# Editing an antibody Fv against a carrier domain-containing protein

The target is a carrier domain-containing protein from Persicobacteraceae.

Target sequence: MSPYYEKIKSILVGLKVAEDTIRPEADLINDLGLSSVDVVDLIFSIEAAYDLKIPEEEIHNLLTIKDLEAYIKNNVSLYHREH

Starting Fv, numbered sequentially along each chain: VH: QVQLPESGPRLVKPSETLSLTCSVSGESISSDDYLYTWIRQHPGKGLEWIGNIIDEDLPNYSPSLKTRLTISIDTSKNQFYLRLNSATAADTAVYYCARLGGDYDLSSGPTAPDVVWGQGTTVTVSS VL: DIVMTQSPLSLPVTPGEPASISCRSSQSLLRSNGNSPLDWYLQKPGQSPQLLIYLASNRYSGVPDRFSGSGSGTYFTLKISRVEAEDVGVYYCMQALQGRLTFGQGTKVEIK

Computed backbone of the complex, before any changes:
Amino acid sequence: MSPYYEKIKSILVGLKVAEDTIRPEADLINDLGLSSVDVVDLIFSIEAAYDLKIPEEEIHNLLTIKDLEAYIKNNVSLYHREH
Amino acid sequence: QVQLPESGPRLVKPSETLSLTCSVSGESISSDDYLYTWIRQHPGKGLEWIGNIIDEDLPNYSPSLKTRLTISIDTSKNQFYLRLNSATAADTAVYYCARLGGDYDLSSGPTAPDVVWGQGTTVTVSS
Amino acid sequence: DIVMTQSPLSLPVTPGEPASISCRSSQSLLRSNGNSPLDWYLQKPGQSPQLLIYLASNRYSGVPDRFSGSGSGTYFTLKISRVEAEDVGVYYCMQALQGRLTFGQGTKVEIK
């Protein structure tokens, strides 16, 4: 699993999401049961971890863990990529 | 040493698809570590980032080209590709491929990036 | 997208004299670790771009010590302490803060 996926999983466990429900295709609301507040907390934690600012208009397209992972990979600095 | 020769037709007719191949030699295309990148340069102008791809599912495109642009990767052939549909004379340029990334060591801080550019290939879009 | 603006766009130089090129970004490139991912490239006539400076101030391997970079946040400078004839070409700054890379317009350095 990528380091981005593992970081997202760590944040979700901290939000009390059951670890056995966490998988790349899981929908944040329908499969993981996150409230709107939980999604905001998740977004803020990702922004802090990767020094990102996710525009509000992009957030509605981030429905699954895989969507979050893809967004991070495509938007982090060249110098924040692990080798 | 890693080399990135570009190849493809040098003349493309308007409305047709501009297609280029970047062949990676000396190392395998692998993992999420590198940005496999396309950059172009119009005659007498500066460098313009077109897009990059990390893996088969993660292309990233310039907003101005996004609707016409496909970047893809074939790890079994060790190649990545540029397709630009509906070509016009404004797409006439030198096209470069590049592999951008580096050995980033979190414990000792950032190291020099690992940067390789192709030699460039000129594509002319003309009737 | 982050817009990179270079000045000057044309820089005629006399060999042996210093040269300075500036680059401004439309938003801060400063990261929480104190680095600013701003790279400098040189494209010599008829060649592919070559990396000179990474992370604002670090010389890439093989780059002569007459080249130096400085700056942080939104304003960056490339300096050549004594210009040589082989330094002619177009210099570009590039932001590497985001996965969508952007370049400055270029500064053409030529011998007058």

However plausible they look, all structures and binding effects here are computed predictions, not measurements.

## Round 1

Is the variant with VL R31F and VL N33D worse at binding than the starting design? No, it is predicted to bind far better and becomes the running best. In CDR-L1, VL Arg31 hydrogen-bonds to target His80, whereas the new ring lies against target Asp51, Ser77, Tyr79 and His80. That broader packing may help, but the edits share the credit, even though VL position 33 makes no steady contact here.

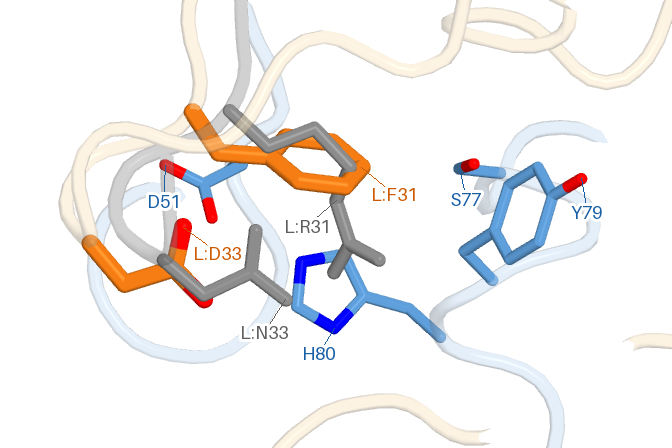
VL R31F and VL N33D, with old side chains gray, new ones orange, and target Asp51, Ser77, Tyr79 and His80 blue. Dashes in these pictures mark polar contacts in a single prediction; only those that persist from model to model count as bonds in the text.

## Round 2

Would you expect VL D39F to destabilise the complex? Yes, the predicted destabilisation is severe. VL Asp39 touches and hydrogen-bonds to target Tyr79. Phenylalanine is bulkier and cannot make that bond, a plausible cause, though the variant cannot be placed reliably.

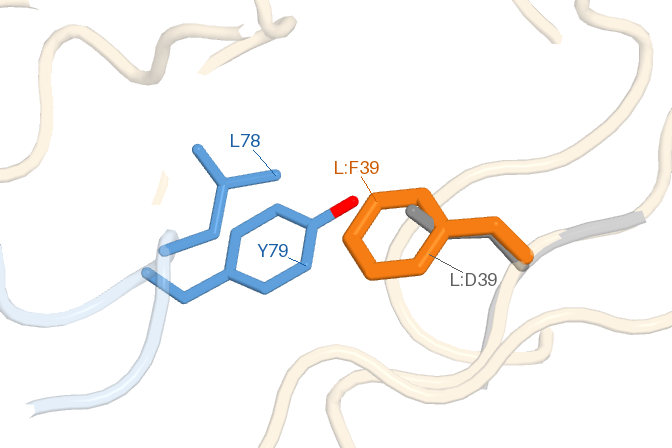
VL D39F, laid onto the earlier design's pose, with target Leu78 and Tyr79.

## Round 3

What is your verdict on VH D57N with VL N35Y: tighter, looser or the same? Tighter, by prediction, and both edits are kept. Neither position holds the target before or after, so direct contacts do not explain the gain. Elsewhere, VH Leu35 and VH Leu100 settle against target Leu78, while VL Phe31 trades target Tyr79 for Tyr50.

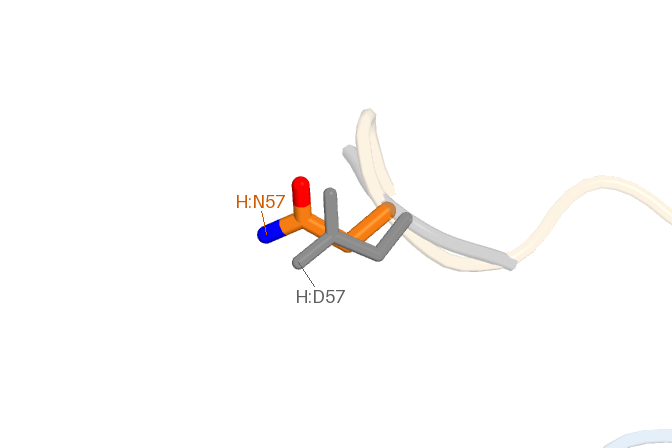
VH D57N, with no target residue close enough to draw.

## Round 4

Suppose we introduce VL D39N: what happens to binding? Predicted binding falls sharply, and no trustworthy pose emerges. Asparagine nearly matches aspartate in size, which suggests that the hydrogen bond to target Tyr79 needs the charged carboxylate.

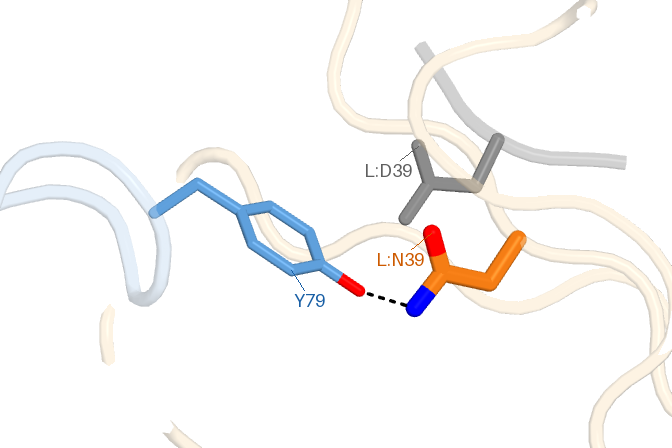
VL D39N with target Tyr79.

## Round 5

Would dropping the VH G101T and VL F31R pair mean missing a better binder? No, drop it; modelled binding declines steeply. VH position 101 only grazes target Leu78 either way. VL Arg31 forms a salt bridge with target Asp51 but gives up the ring's packing against target Tyr50 and His80, possibly a poor exchange.

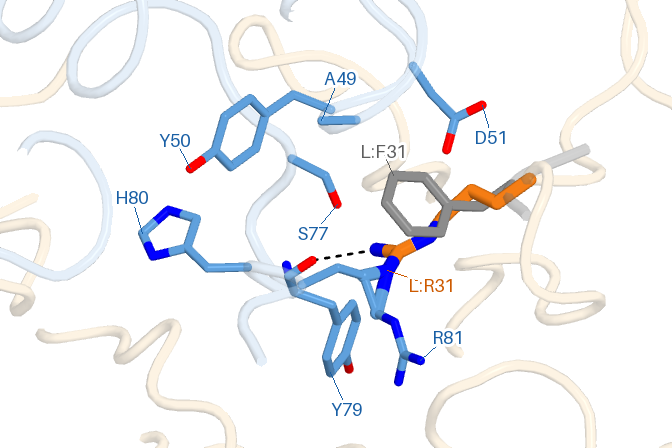
VL F31R with target residues including Tyr50, Asp51 and His80.

## Round 6

Is the variant with VH L58R and VH P59H worse than the running best? Yes, its predicted binding is far worse. In CDR-H2, VH Leu58 rests against target Ala70 and Lys73. Arginine keeps those contacts but brings a positive charge near the lysine, probably repelling it. VH position 59 retains its backbone hydrogen bond to target Asn74.

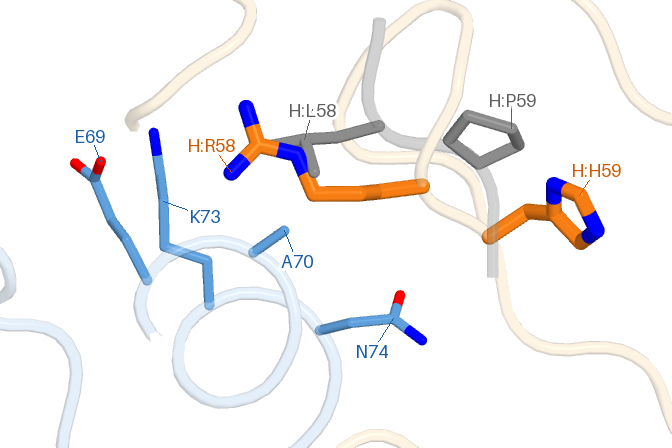
VH L58R and VH P59H with target Glu69, Ala70, Lys73 and Asn74.

## Round 7

Would you expect VL S32H to destabilise the complex? Yes, the complex is predicted to be less stable. The backbone hydrogen bond to target Asp51 survives, so the local contact offers no explanation, although VH Leu100 loses touch with target Leu78.

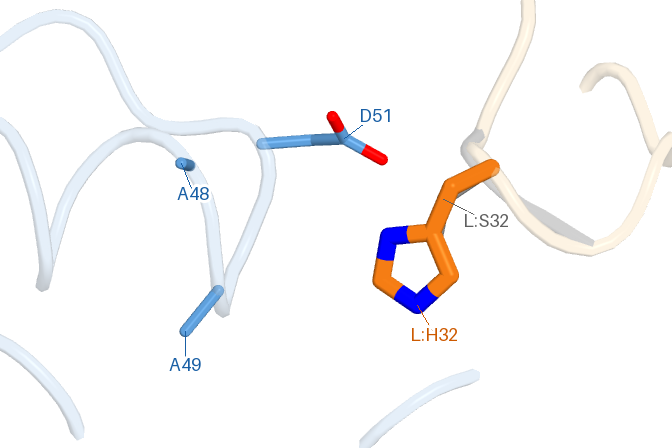
VL S32H with target Ala48, Ala49 and Asp51.

## Round 8

Tighter, looser or the same for VH D32H with VL P37S? Looser, according to the prediction. VL Pro37 presses against target Tyr79, which serine only brushes, and VH position 32 loses its faint contact with target Arg81 and His83. Thinner packing around the tyrosine may contribute.

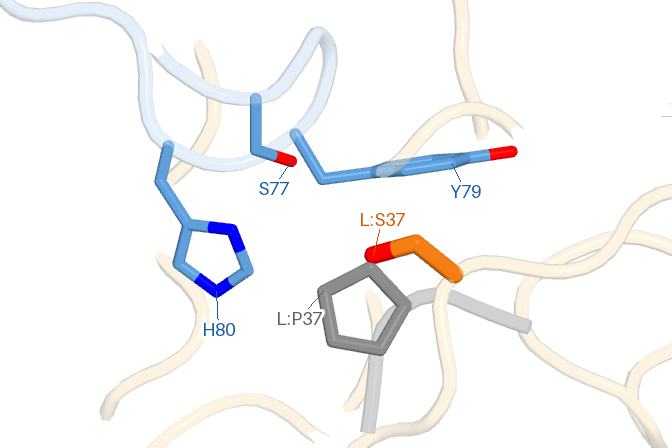
VL P37S with target Ser77, Tyr79 and His80.

## Round 9

What happens if we introduce VH Y104I and VL F31N? Computed binding decreases. VH Ile104 keeps the contact with target Tyr79 and adds Leu78, but the small, polar VL Asn31 leaves target Tyr50 and His80 and hardly reaches Asp51. New salt bridges from VH Asp32 and VH Asp55 to target Lys73 apparently cannot compensate.

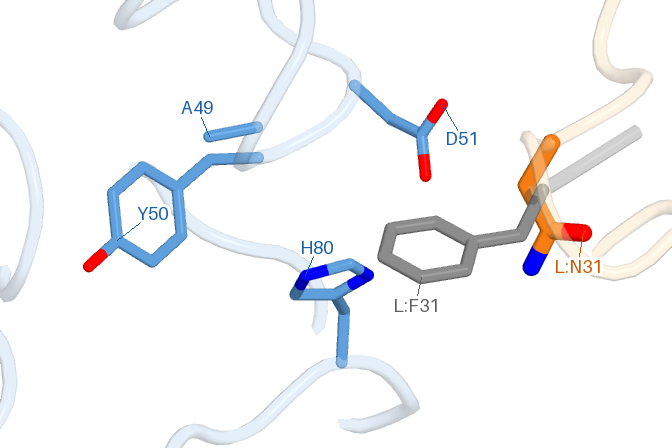
VL F31N with target Ala49, Tyr50, Asp51 and His80.

## Round 10

Would leaving out VH N60D cost us a better binder? No, predicted binding declines. VH Asn60 hydrogen-bonds to the backbone of target Asn74. Aspartate stays in contact but loses the bond, presumably because it lacks the amide's hydrogen donor.

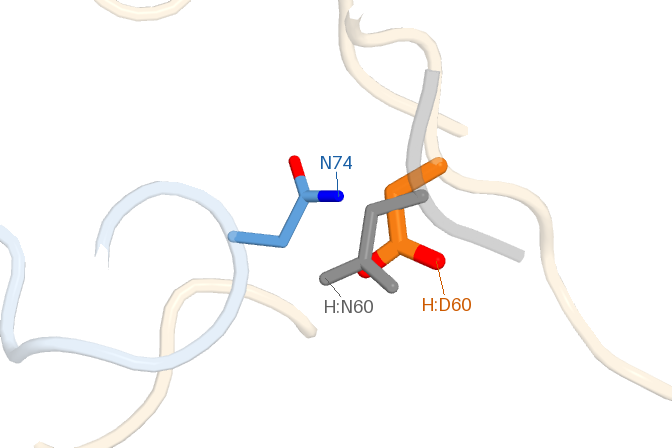
VH N60D with target Asn74.

## Round 11

Does VH L35Y with VL F31D bind worse than the running best? Yes, it is modelled as worse, and the pose shifts. VH Tyr35 keeps target Leu78 but trades packing against target Arg81 for a hydrogen bond to the Lys73 backbone. VL Asp31 replaces the ring's contacts with a negative charge beside target Asp51, probably an unfavourable pairing.

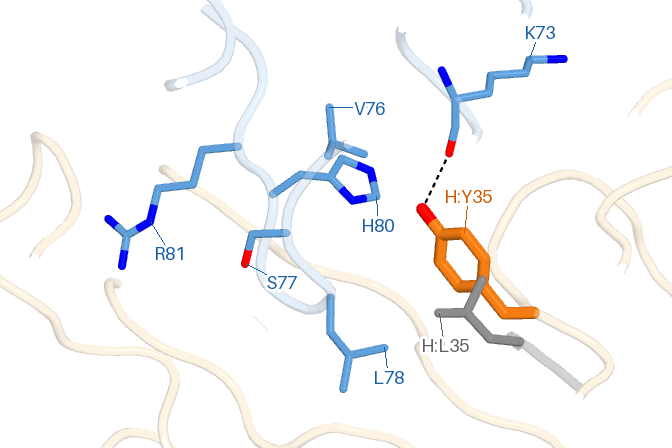
VH L35Y with target residues including Lys73, Leu78 and Arg81.

## Round 12

Would you expect VH Y104M with VL D39W to destabilise the complex? Yes, predicted stability drops greatly. Both new side chains keep touching target Tyr79 and add Leu78, but VL Asp39's hydrogen bond to the tyrosine disappears. Extra hydrophobic contact seems a poor substitute.

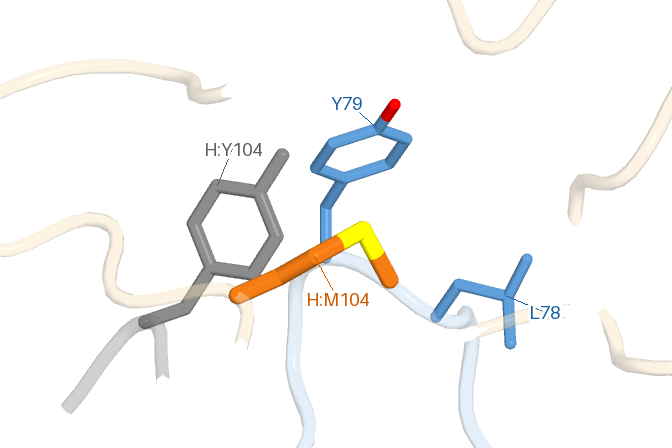
VH Y104M with target Leu78 and Tyr79.

## Round 13

What is your verdict on VH L35Y alone: tighter, looser or the same? Looser in the model, even without the accompanying edit from round 11. In CDR-H1, VH Leu35 touches target Leu78 and Arg81, while tyrosine keeps only Leu78. VL Phe31 also loses target Tyr50 and His80, suggesting that the added bulk disturbs the wider fit.

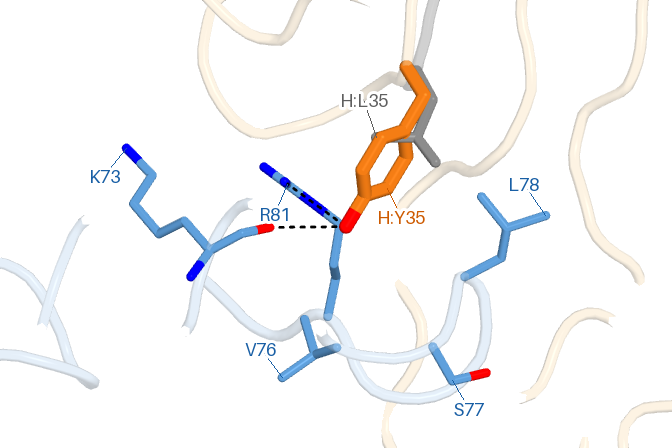
VH L35Y with target Lys73, Val76, Ser77, Leu78 and Arg81.

## Round 14

Suppose we introduce VH G102S: what happens to binding? Predicted binding increases, and the edit joins the running best. In CDR-H3, glycine only skims target His83. Serine bonds to it through the backbone and rests against target Tyr79. VH Pro110 also reaches that tyrosine and VH Tyr104 meets target His80, so the loop seems to fit more closely.

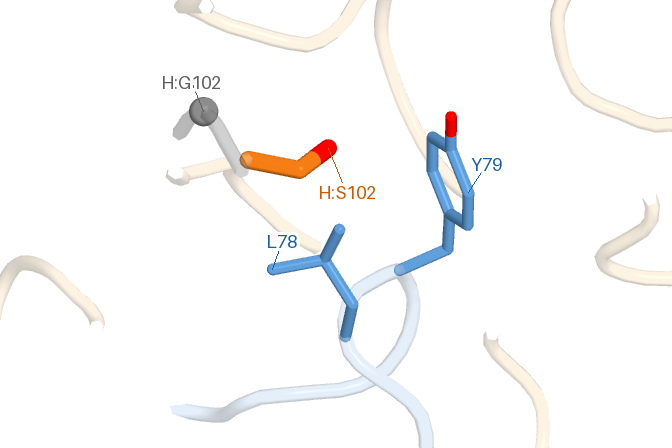
VH G102S with target Leu78 and Tyr79.

## Round 15

Would discarding VL S32A with VL D39S mean missing a better binder? No, binding is predicted to be far weaker, and the pose is uncertain. Alanine lacks the hydroxyl with which VL Ser32 bonds to target Asp51, and serine lacks the carboxylate that VL Asp39 offers target Tyr79. Either loss could matter.

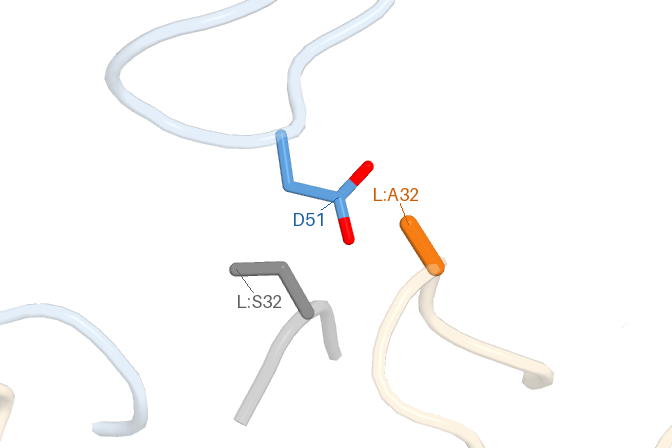
VL S32A with target Asp51.

## Round 16

Is the VL R100P variant worse at binding than the running best? No, it is predicted to be better and is carried forward. VL Arg100's salt bridge to target Glu58 goes, along with a few contacts elsewhere, and proline scarcely meets target Asn75. However, VL Gln98 now touches target Leu52 and hydrogen-bonds to the Lys53 backbone. Proline may favour a CDR-L3 shape that allows this.

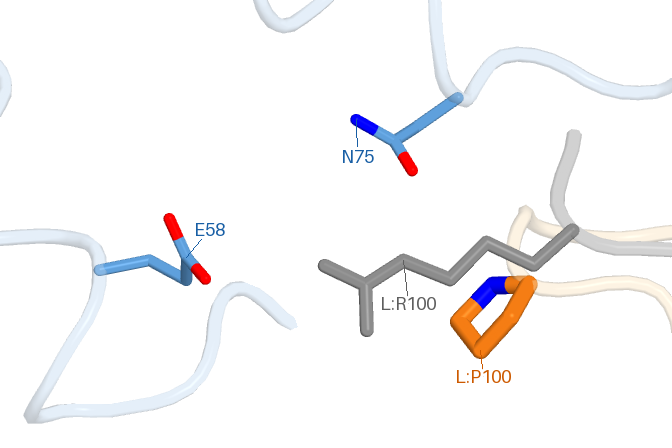
VL R100P with target Glu58 and Asn75.

## Round 17

Would you expect VL F31L to destabilise the complex? Yes, the computed loss is large. Leucine keeps target Asp51 and His80 but misses Tyr50 and Ser77. Hydrophobicity alone appears insufficient without the broad, flat ring.

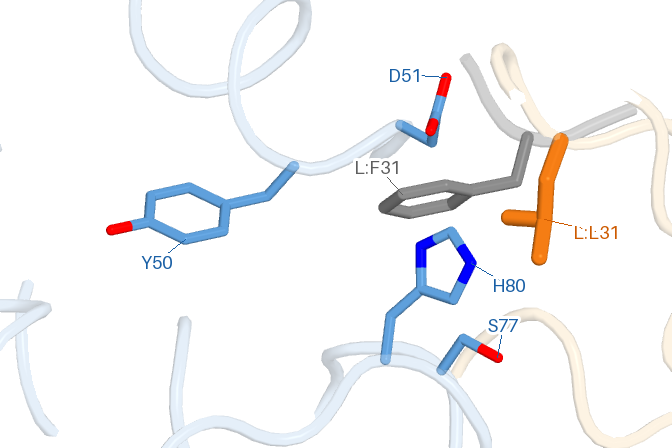
VL F31L with target Tyr50, Asp51, Ser77 and His80.

## Round 18

Tighter, looser or the same for VH P113L with VL Q27N? Much looser, by prediction. VH Leu113 keeps target Tyr79 and adds Leu78, while VL position 27 loses a glancing contact with target Lys53. VH Ser102 and VH Tyr104 lose target Tyr79 and Glu82 respectively, so removing the proline may unsettle CDR-H3.

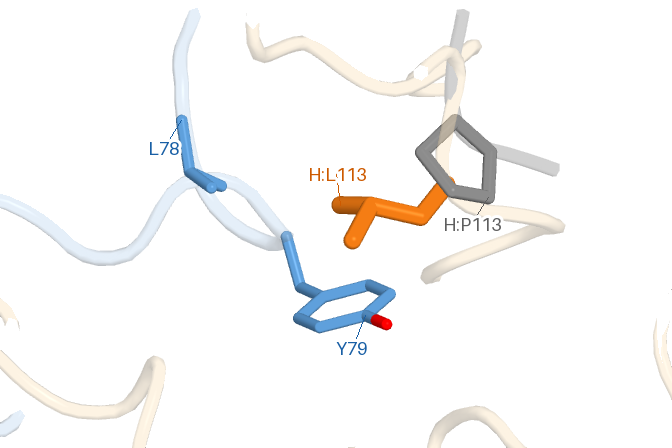
VH P113L with target Leu78 and Tyr79.

## The final design and what the target wants

The overall best comes from round 16 and is predicted to bind far better than the start. It carries VH D57N and G102S, plus VL R31F, N33D, N35Y and R100P.

Final sequence: VH: QVQLPESGPRLVKPSETLSLTCSVSGESISSDDYLYTWIRQHPGKGLEWIGNIIDENLPNYSPSLKTRLTISIDTSKNQFYLRLNSATAADTAVYYCARLGSDYDLSSGPTAPDVVWGQGTTVTVSS VL: DIVMTQSPLSLPVTPGEPASISCRSSQSLLFSDGYSPLDWYLQKPGQSPQLLIYLASNRYSGVPDRFSGSGSGTYFTLKISRVEAEDVGVYYCMQALQGPLTFGQGTKVEIK

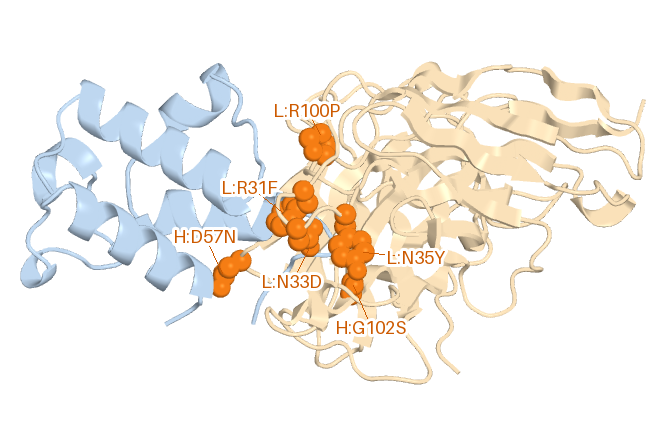
The final complex, with the target pale blue, the binder pale orange and side chains that differ from the start as orange spheres.

The predictions favour a binder that wraps the target's C-terminal loop, especially Leu78, Tyr79 and His80. Target Tyr79 wants the carboxylate of VL Asp39 and close packing from residues such as VL Pro37, VH Ser102 and VH Pro113, although those prolines are only tested in paired edits. Phenylalanine is the best option tried at VL position 31, spanning target Tyr50, Asp51, Ser77 and His80.

Around that core, the predictions prefer leucine at VH position 35 against target Leu78, a hydrogen-donating amide at VH position 60 for target Asn74, serine at VL position 32 beside target Asp51, and proline at VL position 100. They argue against replacing VL Asp39, removing the VL Phe31 ring or putting tyrosine in place of VH Leu35, and, more tentatively, against placing like charges beside target Asp51 or Lys73.